Scientist: An isoleucine on a target loop stands out at this site, with the nanobody's framework and CDR2 gathered around it. The target is the PTS system lactose/cellobiose-specific transporter subunit IIB from Hungatella, possibly one domain of it.

Target sequence: MRILCVCGTGQGSSLILKMSVQDILKRKGYQADLEHTDASCACSDRCDFIITSKEIADSITNPRARVVCITNYINKSIIEKEIDEVLTALKKEQG

Starting nanobody, numbered sequentially rather than by an antibody scheme: EVQLVESGGGVVQPGGSLRLSCAASGFTISDFFMYWYRQAAGIERELIASINRDGTTQYVDSVKGRFTISRDNSENTMYLQMNSLRAEDTGLYYCAALRDYGYDSSDDDAEFYWGQGTLVTVSS

How do they meet?

Colleague: Every structure and outcome here is computed, not measured. That isoleucine is Ile74, touched by binder Leu47, Gln58 and Val60. Binder Tyr35 and Leu98 rest on Ile16 in a target helix, while binder Asn52 and Phe33 meet target Gln11 and Gly12 in the preceding loop.

Scientist: What does T56Y/D104G/F112Y do?

Colleague: It ranks worse, so the start remains the working design. Originally, CDR2 Thr56 grazes target Gln11, CDR3 Phe112 grazes target Ile16, and CDR3 Asp104 has no stable partner. The variant cannot be placed reliably, so contacts don't explain the loss.

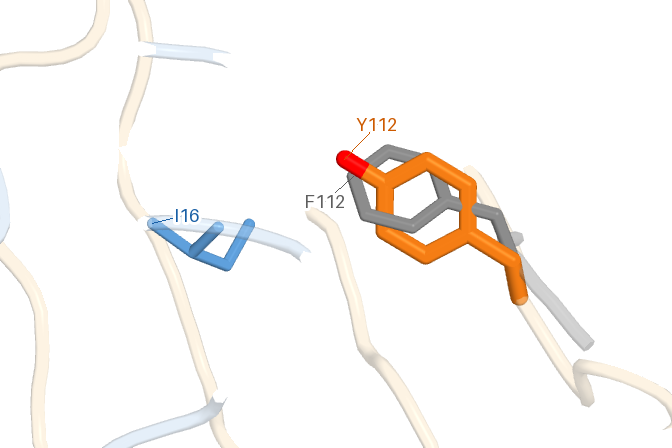
F112Y is overlaid on the earlier pose near target Ile16, with the old side chain gray, the new one orange and the target blue. Each close-up shows one of several predicted models, with close polar atoms joined by dashes; the discussion ignores those that don't recur across predictions.

Scientist: And Y103Q, in CDR3?

Colleague: Predicted affinity is higher, and this becomes the working design. The tyrosine lies against target Thr37 and Asp38. Glutamine keeps touching Asp38 and hydrogen-bonds to it, suggesting that a flexible amide suits this polar patch. Binder Tyr59 also gains a backbone hydrogen bond to target Asn75.

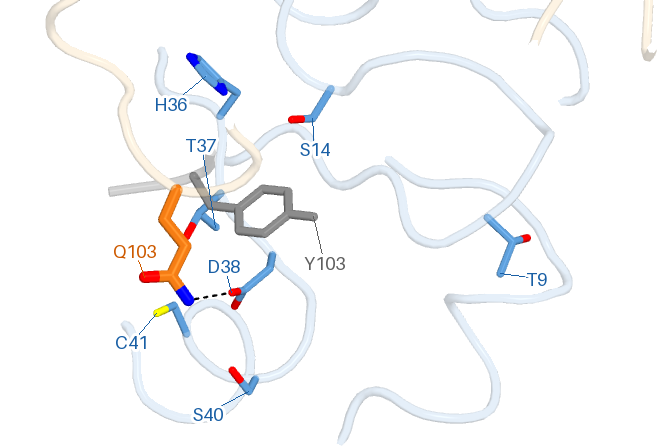
Y103Q is shown with target residues including Thr37, Asp38 and Cys41.

Scientist: How about Y35L/N52F/R53Q?

Colleague: That is a large predicted gain, and all three swaps carry forward. In CDR2, Asn52 hydrogen-bonds to the backbone of target Gln11, whereas Phe52 spreads across target Gln11, Ser13 and Tyr73. Binder Arg53 has no lasting contact, but Gln53 bonds to the backbone of target Gly10 and Gln11. In CDR1, Leu35 touches target Ile16 more lightly than tyrosine does. A ring bridging the target's loops and an amide pairing with exposed backbone plausibly help, though no swap is isolated.

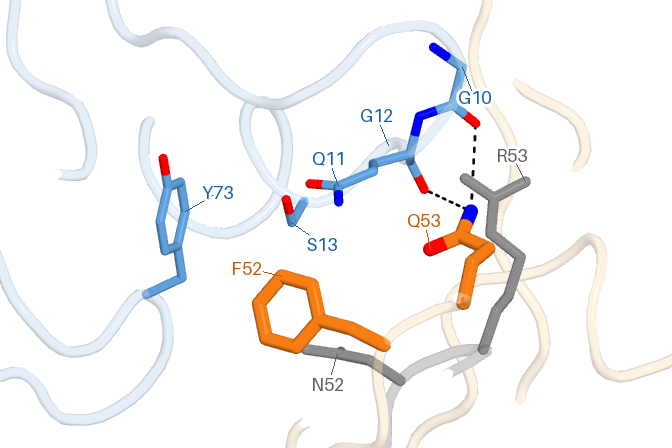
N52F/R53Q appears with target Gly10, Gln11, Ser13 and Tyr73.

Scientist: What happens with Y59L/R99S/D100Y?

Colleague: It is far less likely to bind, by the model, and is dropped. CDR2 Tyr59 bonds through its backbone to target Asn72 and Asn75, while leucine only brushes target Met19 in a shifted pose. CDR3 positions 99 and 100 move toward target Ile74, giving up a light touch on target Gly10 and Gln11 and a bond to target His36, respectively. No single swap can be blamed.

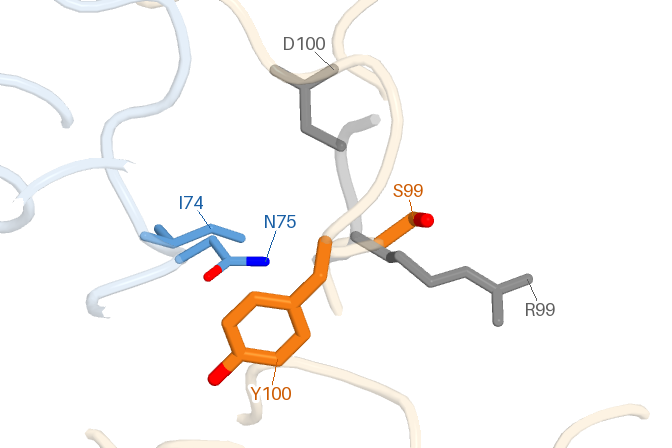
R99S/D100Y is drawn with target Ile74 and Asn75, the old binder overlaid on the new pose.

Scientist: And Q58D/D100Y/Q103V?

Colleague: Predicted affinity is lower, so the working design stands. Binder Tyr100 reaches more than the aspartate does, bonding to target Gly10 and Ser14 as well as His36. But shortening CDR2 Gln58 to aspartate loses its bond to the backbone of target Thr71, and binder Val103 scarcely reaches target Cys41, where glutamine rests. Binder Gln53 also loses its bond to target Gly10. New contacts at one position need not offset losses elsewhere.

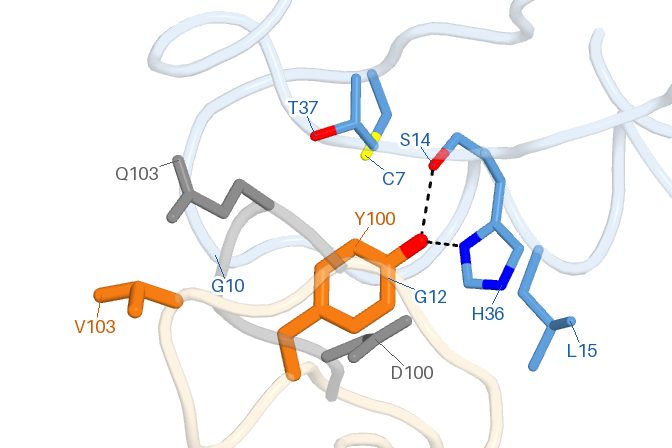
D100Y/Q103V is shown with target residues including Gly10, Ser14 and His36.

Scientist: What about Y59R alone?

Colleague: It is inferior by the score and isn't kept. Like tyrosine, arginine bonds through its backbone to target Asn72, but the bond to target Asn75 goes. The side chain may matter by positioning that backbone.

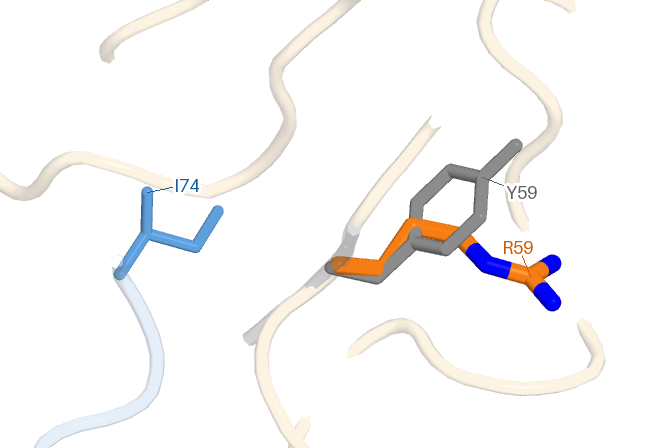
Y59R appears beside target Ile74.

Scientist: And Y59F?

Colleague: It ranks about the same, so tyrosine stays. The backbone bonds to target Asn72 and Asn75 survive, although binder Phe112 loses contact with target Ile16. The hydroxyl looks dispensable when the ring remains.

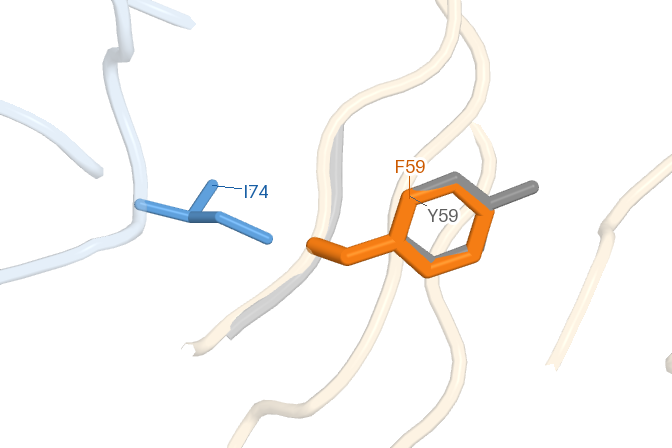
Y59F appears beside target Ile74.

Scientist: How does Q53G/D100I/Y101M fare?

Colleague: It brings a large predicted loss and is set aside. The swaps remove the binder amide that bonds to target Gly10 and Gln11, the carboxylate that bonds to target His36, and the CDR3 ring resting on Gly10. Losing polar partners may hurt, but there is no dependable pose to show what the replacements do.

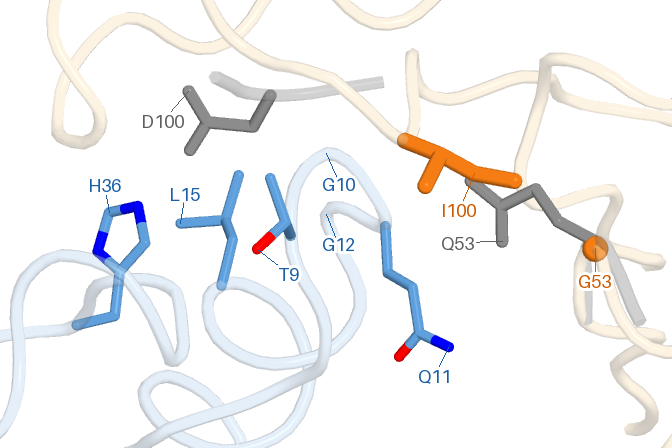
Q53G/D100I is overlaid on the earlier pose near target Gly10, Gln11 and His36.

Scientist: What comes of F33L/Q53S/L98Y?

Colleague: It ranks far worse, leaving the working design unchanged. In CDR1, Leu33 keeps the phenylalanine's contact with target Ile16 but not Ser13. In CDR3, Tyr98 keeps target Gly12 and Leu15 but loses Ile16. Binder Ser53 merely skims target Gly10 and Gln11, perhaps too short to make glutamine's backbone bonds. Any of these could contribute.

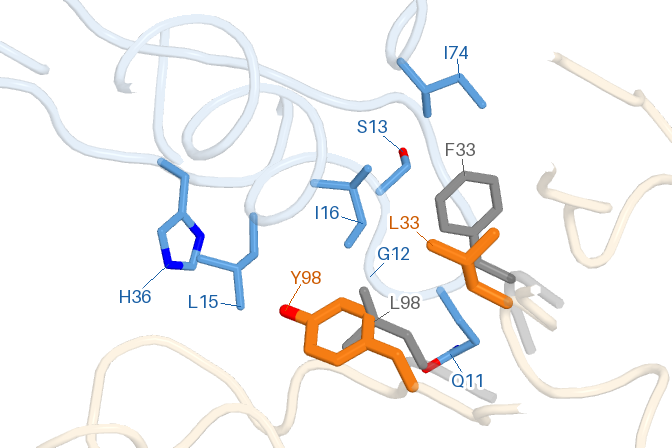
F33L/L98Y is shown with target Gly12, Ser13, Leu15 and Ile16.

Scientist: And Q58E/S105D/S106E?

Colleague: Predicted affinity is essentially unchanged, and the swaps aren't adopted. Binder Glu58 retains glutamine's bond to the backbone of target Tyr73 and lies against that residue, but loses the bond to target Thr71. In CDR3, Ser105 grazes target Glu35 and His36, and aspartate puts a like charge near Glu35, with no evident net cost. Binder position 106 has no steady partner either way.

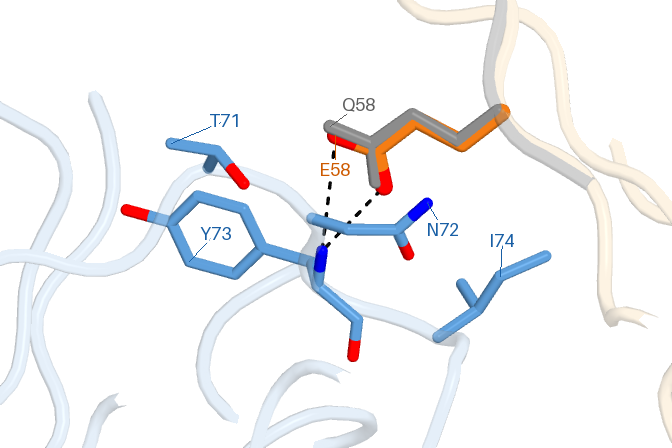
Q58E is drawn with target Thr71 through Ile74.

Scientist: What does R99Q do?

Colleague: It comes out about level by the score, so arginine stays. Its faint contact with target Gly10 and Gln11 disappears. So do binder Phe52's contact with target Gln11, binder Tyr59's bond to target Asn72 and binder Asp100's bond to target His36, suggesting that none is essential.

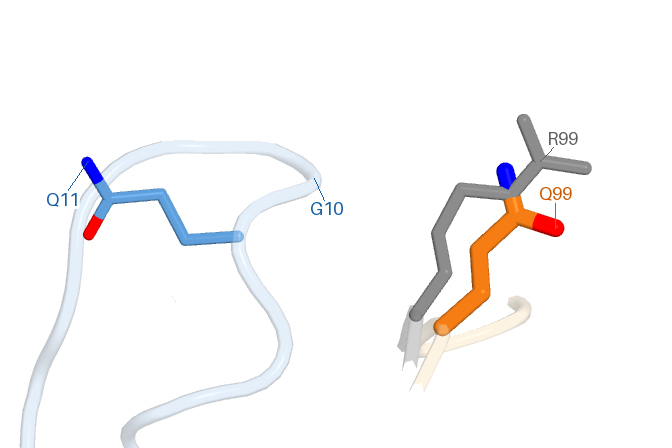
R99Q appears with target Gly10 and Gln11.

Scientist: How about L98V/D104T/D108H, all in CDR3?

Colleague: This variant is more likely to bind, by the model, and becomes the working design. Binder Val98 keeps target Gly12 and Ile16 but releases Leu15, which binder Phe112 now touches. Binder His108 reaches target Met19, where aspartate has no stable contact, and binder Leu35 settles against Ile16. Binder position 104 stays unengaged. Better coverage of the hydrophobic helix face may outweigh lost hydrogen bonds to target His36, Thr37 and Asn72, though the swaps aren't separated.

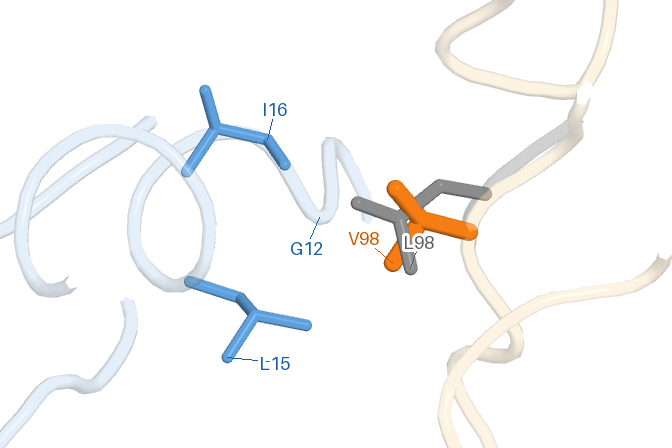
L98V is shown with target Gly12, Leu15 and Ile16.

Scientist: And F52N/Q53R/V98L?

Colleague: Predicted affinity is far lower, so these returns to the starting residues are discarded. The pose shifts. Binder Asn52 only skims target Gly10 through Gly12, without the ring's reach to target Tyr73, and binder Arg53 grazes target Thr9 instead of bonding to the loop backbone. Binder Leu98 trades target Gly12 for Leu15, which binder Phe112 loses. This fits an important CDR2 pair, but the leucine may share the blame.

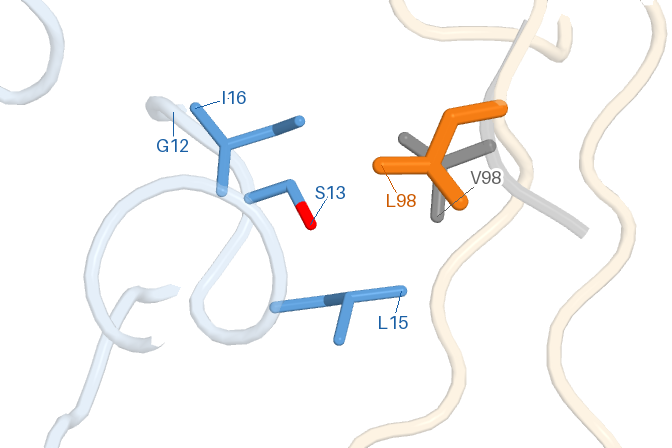
V98L is drawn with target Gly12, Ser13, Leu15 and Ile16.

Scientist: What about Q53E/V98L/E111G?

Colleague: It is far inferior by the score and isn't carried forward. Binder Glu53 bonds to the backbone of target Gly12 instead of Gly10 and Gln11. Unlike glutamine, a charged glutamate side chain cannot donate a hydrogen bond, which may explain the switch. Binder Leu98 adds contact with target Leu15, but binder positions 111 and 112 both lose theirs.

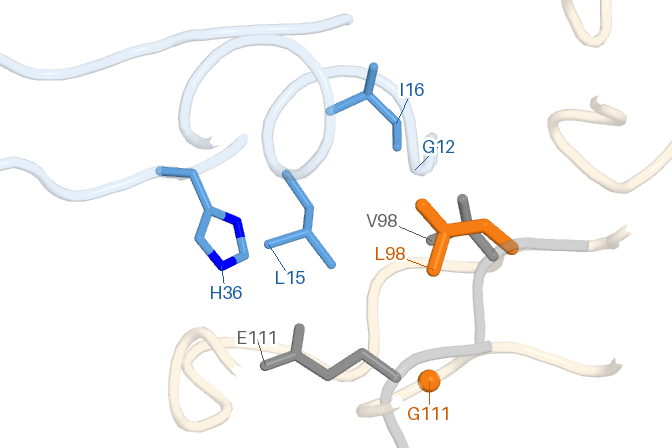
V98L/E111G appears with target Gly12, Leu15, Ile16 and His36.

Scientist: How does L35Y/V98I/E111A do?

Colleague: It ranks far worse, and the working design holds. There, binder Leu35 and Val98 share target Ile16, and binder Glu111 lies against target Leu15. Larger residues might crowd Ile16 while alanine falls short of Leu15, but without a trustworthy pose that is conjecture.

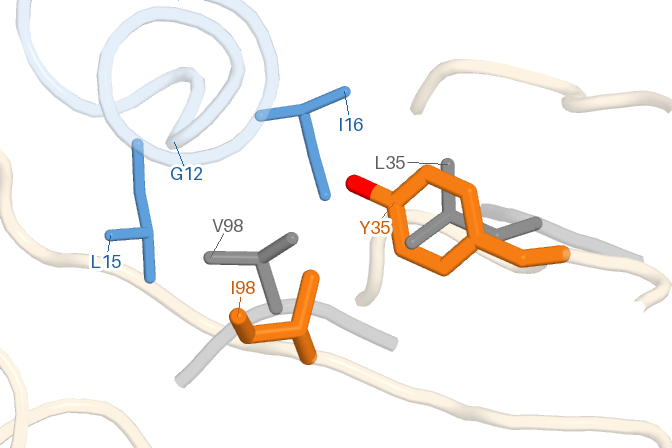
L35Y/V98I is overlaid on the earlier pose near target Gly12, Leu15 and Ile16.

Scientist: And Y59T?

Colleague: The predicted loss is large, so tyrosine remains. Its backbone bond to target Asn75 vanishes, and threonine finds no steady partner. As the pose shifts, binder Gln53 loses its bonds to target Gly10 and Gln11, and binder Val98 leaves target Gly12. With phenylalanine tolerated and arginine disfavored, I infer that an aromatic ring here helps hold CDR2 in place.

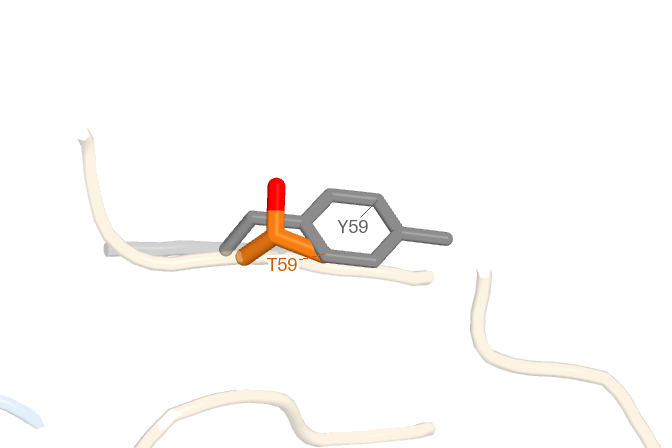
Y59T is shown with the old binder overlaid on the new pose.

Scientist: What happens with F52Y/D100T/H108W?

Colleague: By the model it is far less likely to bind, and it isn't kept. The nanobody docks differently. Binder position 52 leaves target Gln11, Ser13 and Tyr73 for Ser20, Ile74 and Lys76. Binder position 100 moves from the edge of the target's Gln11 loop to Asn72, and binder position 108 leaves target Met19 for a patch including Cys7, Ile70 and Tyr73. These contacts belong to another arrangement and don't reveal which swap is responsible.

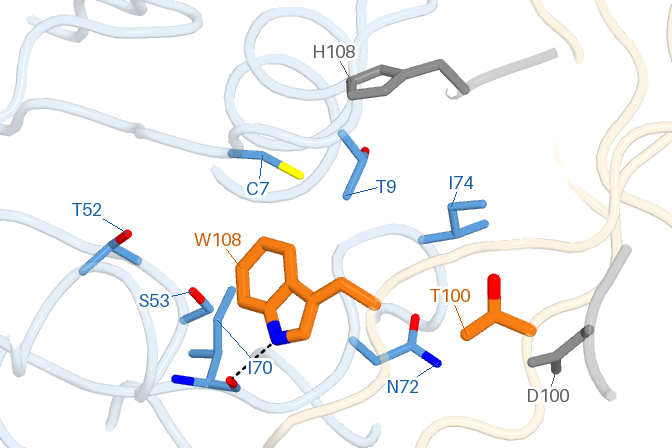
D100T/H108W is drawn with target residues including Cys7, Ile70 and Asn72, the old binder overlaid on the new pose.

Scientist: Which design is best overall?

Colleague: The one carrying Y35L/N52F/R53Q/L98V/Y103Q/D104T/D108H. It ranks far better than the start, and its interface is confidently predicted.

Its sequence: EVQLVESGGGVVQPGGSLRLSCAASGFTISDFFMLWYRQAAGIERELIASIFQDGTTQYVDSVKGRFTISRDNSENTMYLQMNSLRAEDTGLYYCAAVRDYGQTSSDHDAEFYWGQGTLVTVSS

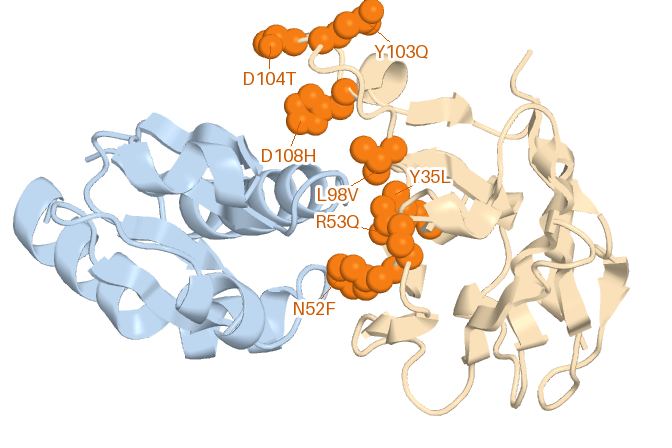
The final complex has the target in pale blue and the binder in pale orange, with side chains that differ from the start as orange spheres.

Scientist: So what does this target want from a binder?

Colleague: The predictions favor covering three neighboring surfaces. At the target's Gly10 to Gly12 loop, they favor an amide at binder position 53 to bond with the backbone, beside a phenylalanine at 52 that bridges to target Tyr73.

Around target Ile74, they retain packing from binder Leu47, Ser50 and Val60, with hydrogen bonds from binder Gln58, Asp61 and the backbone of position 59. Single swaps support an aromatic side chain at 59, either tyrosine or phenylalanine.

On the target helix, they favor hydrophobic cover: binder Phe33, Leu35 and a compact Val98 on target Ile16, binder Glu111 and Phe112 against target Leu15, and binder His108 on target Met19. Glutamine is also preferred to tyrosine at binder position 103.

They argue against arginine or threonine at binder position 59, replacing the amide at 53, and enlarging 35 or 98 while trimming 111. Apart from positions 59 and 103, these preferences rest on combined swaps or unchanged contacts, so they are less certain residue by residue.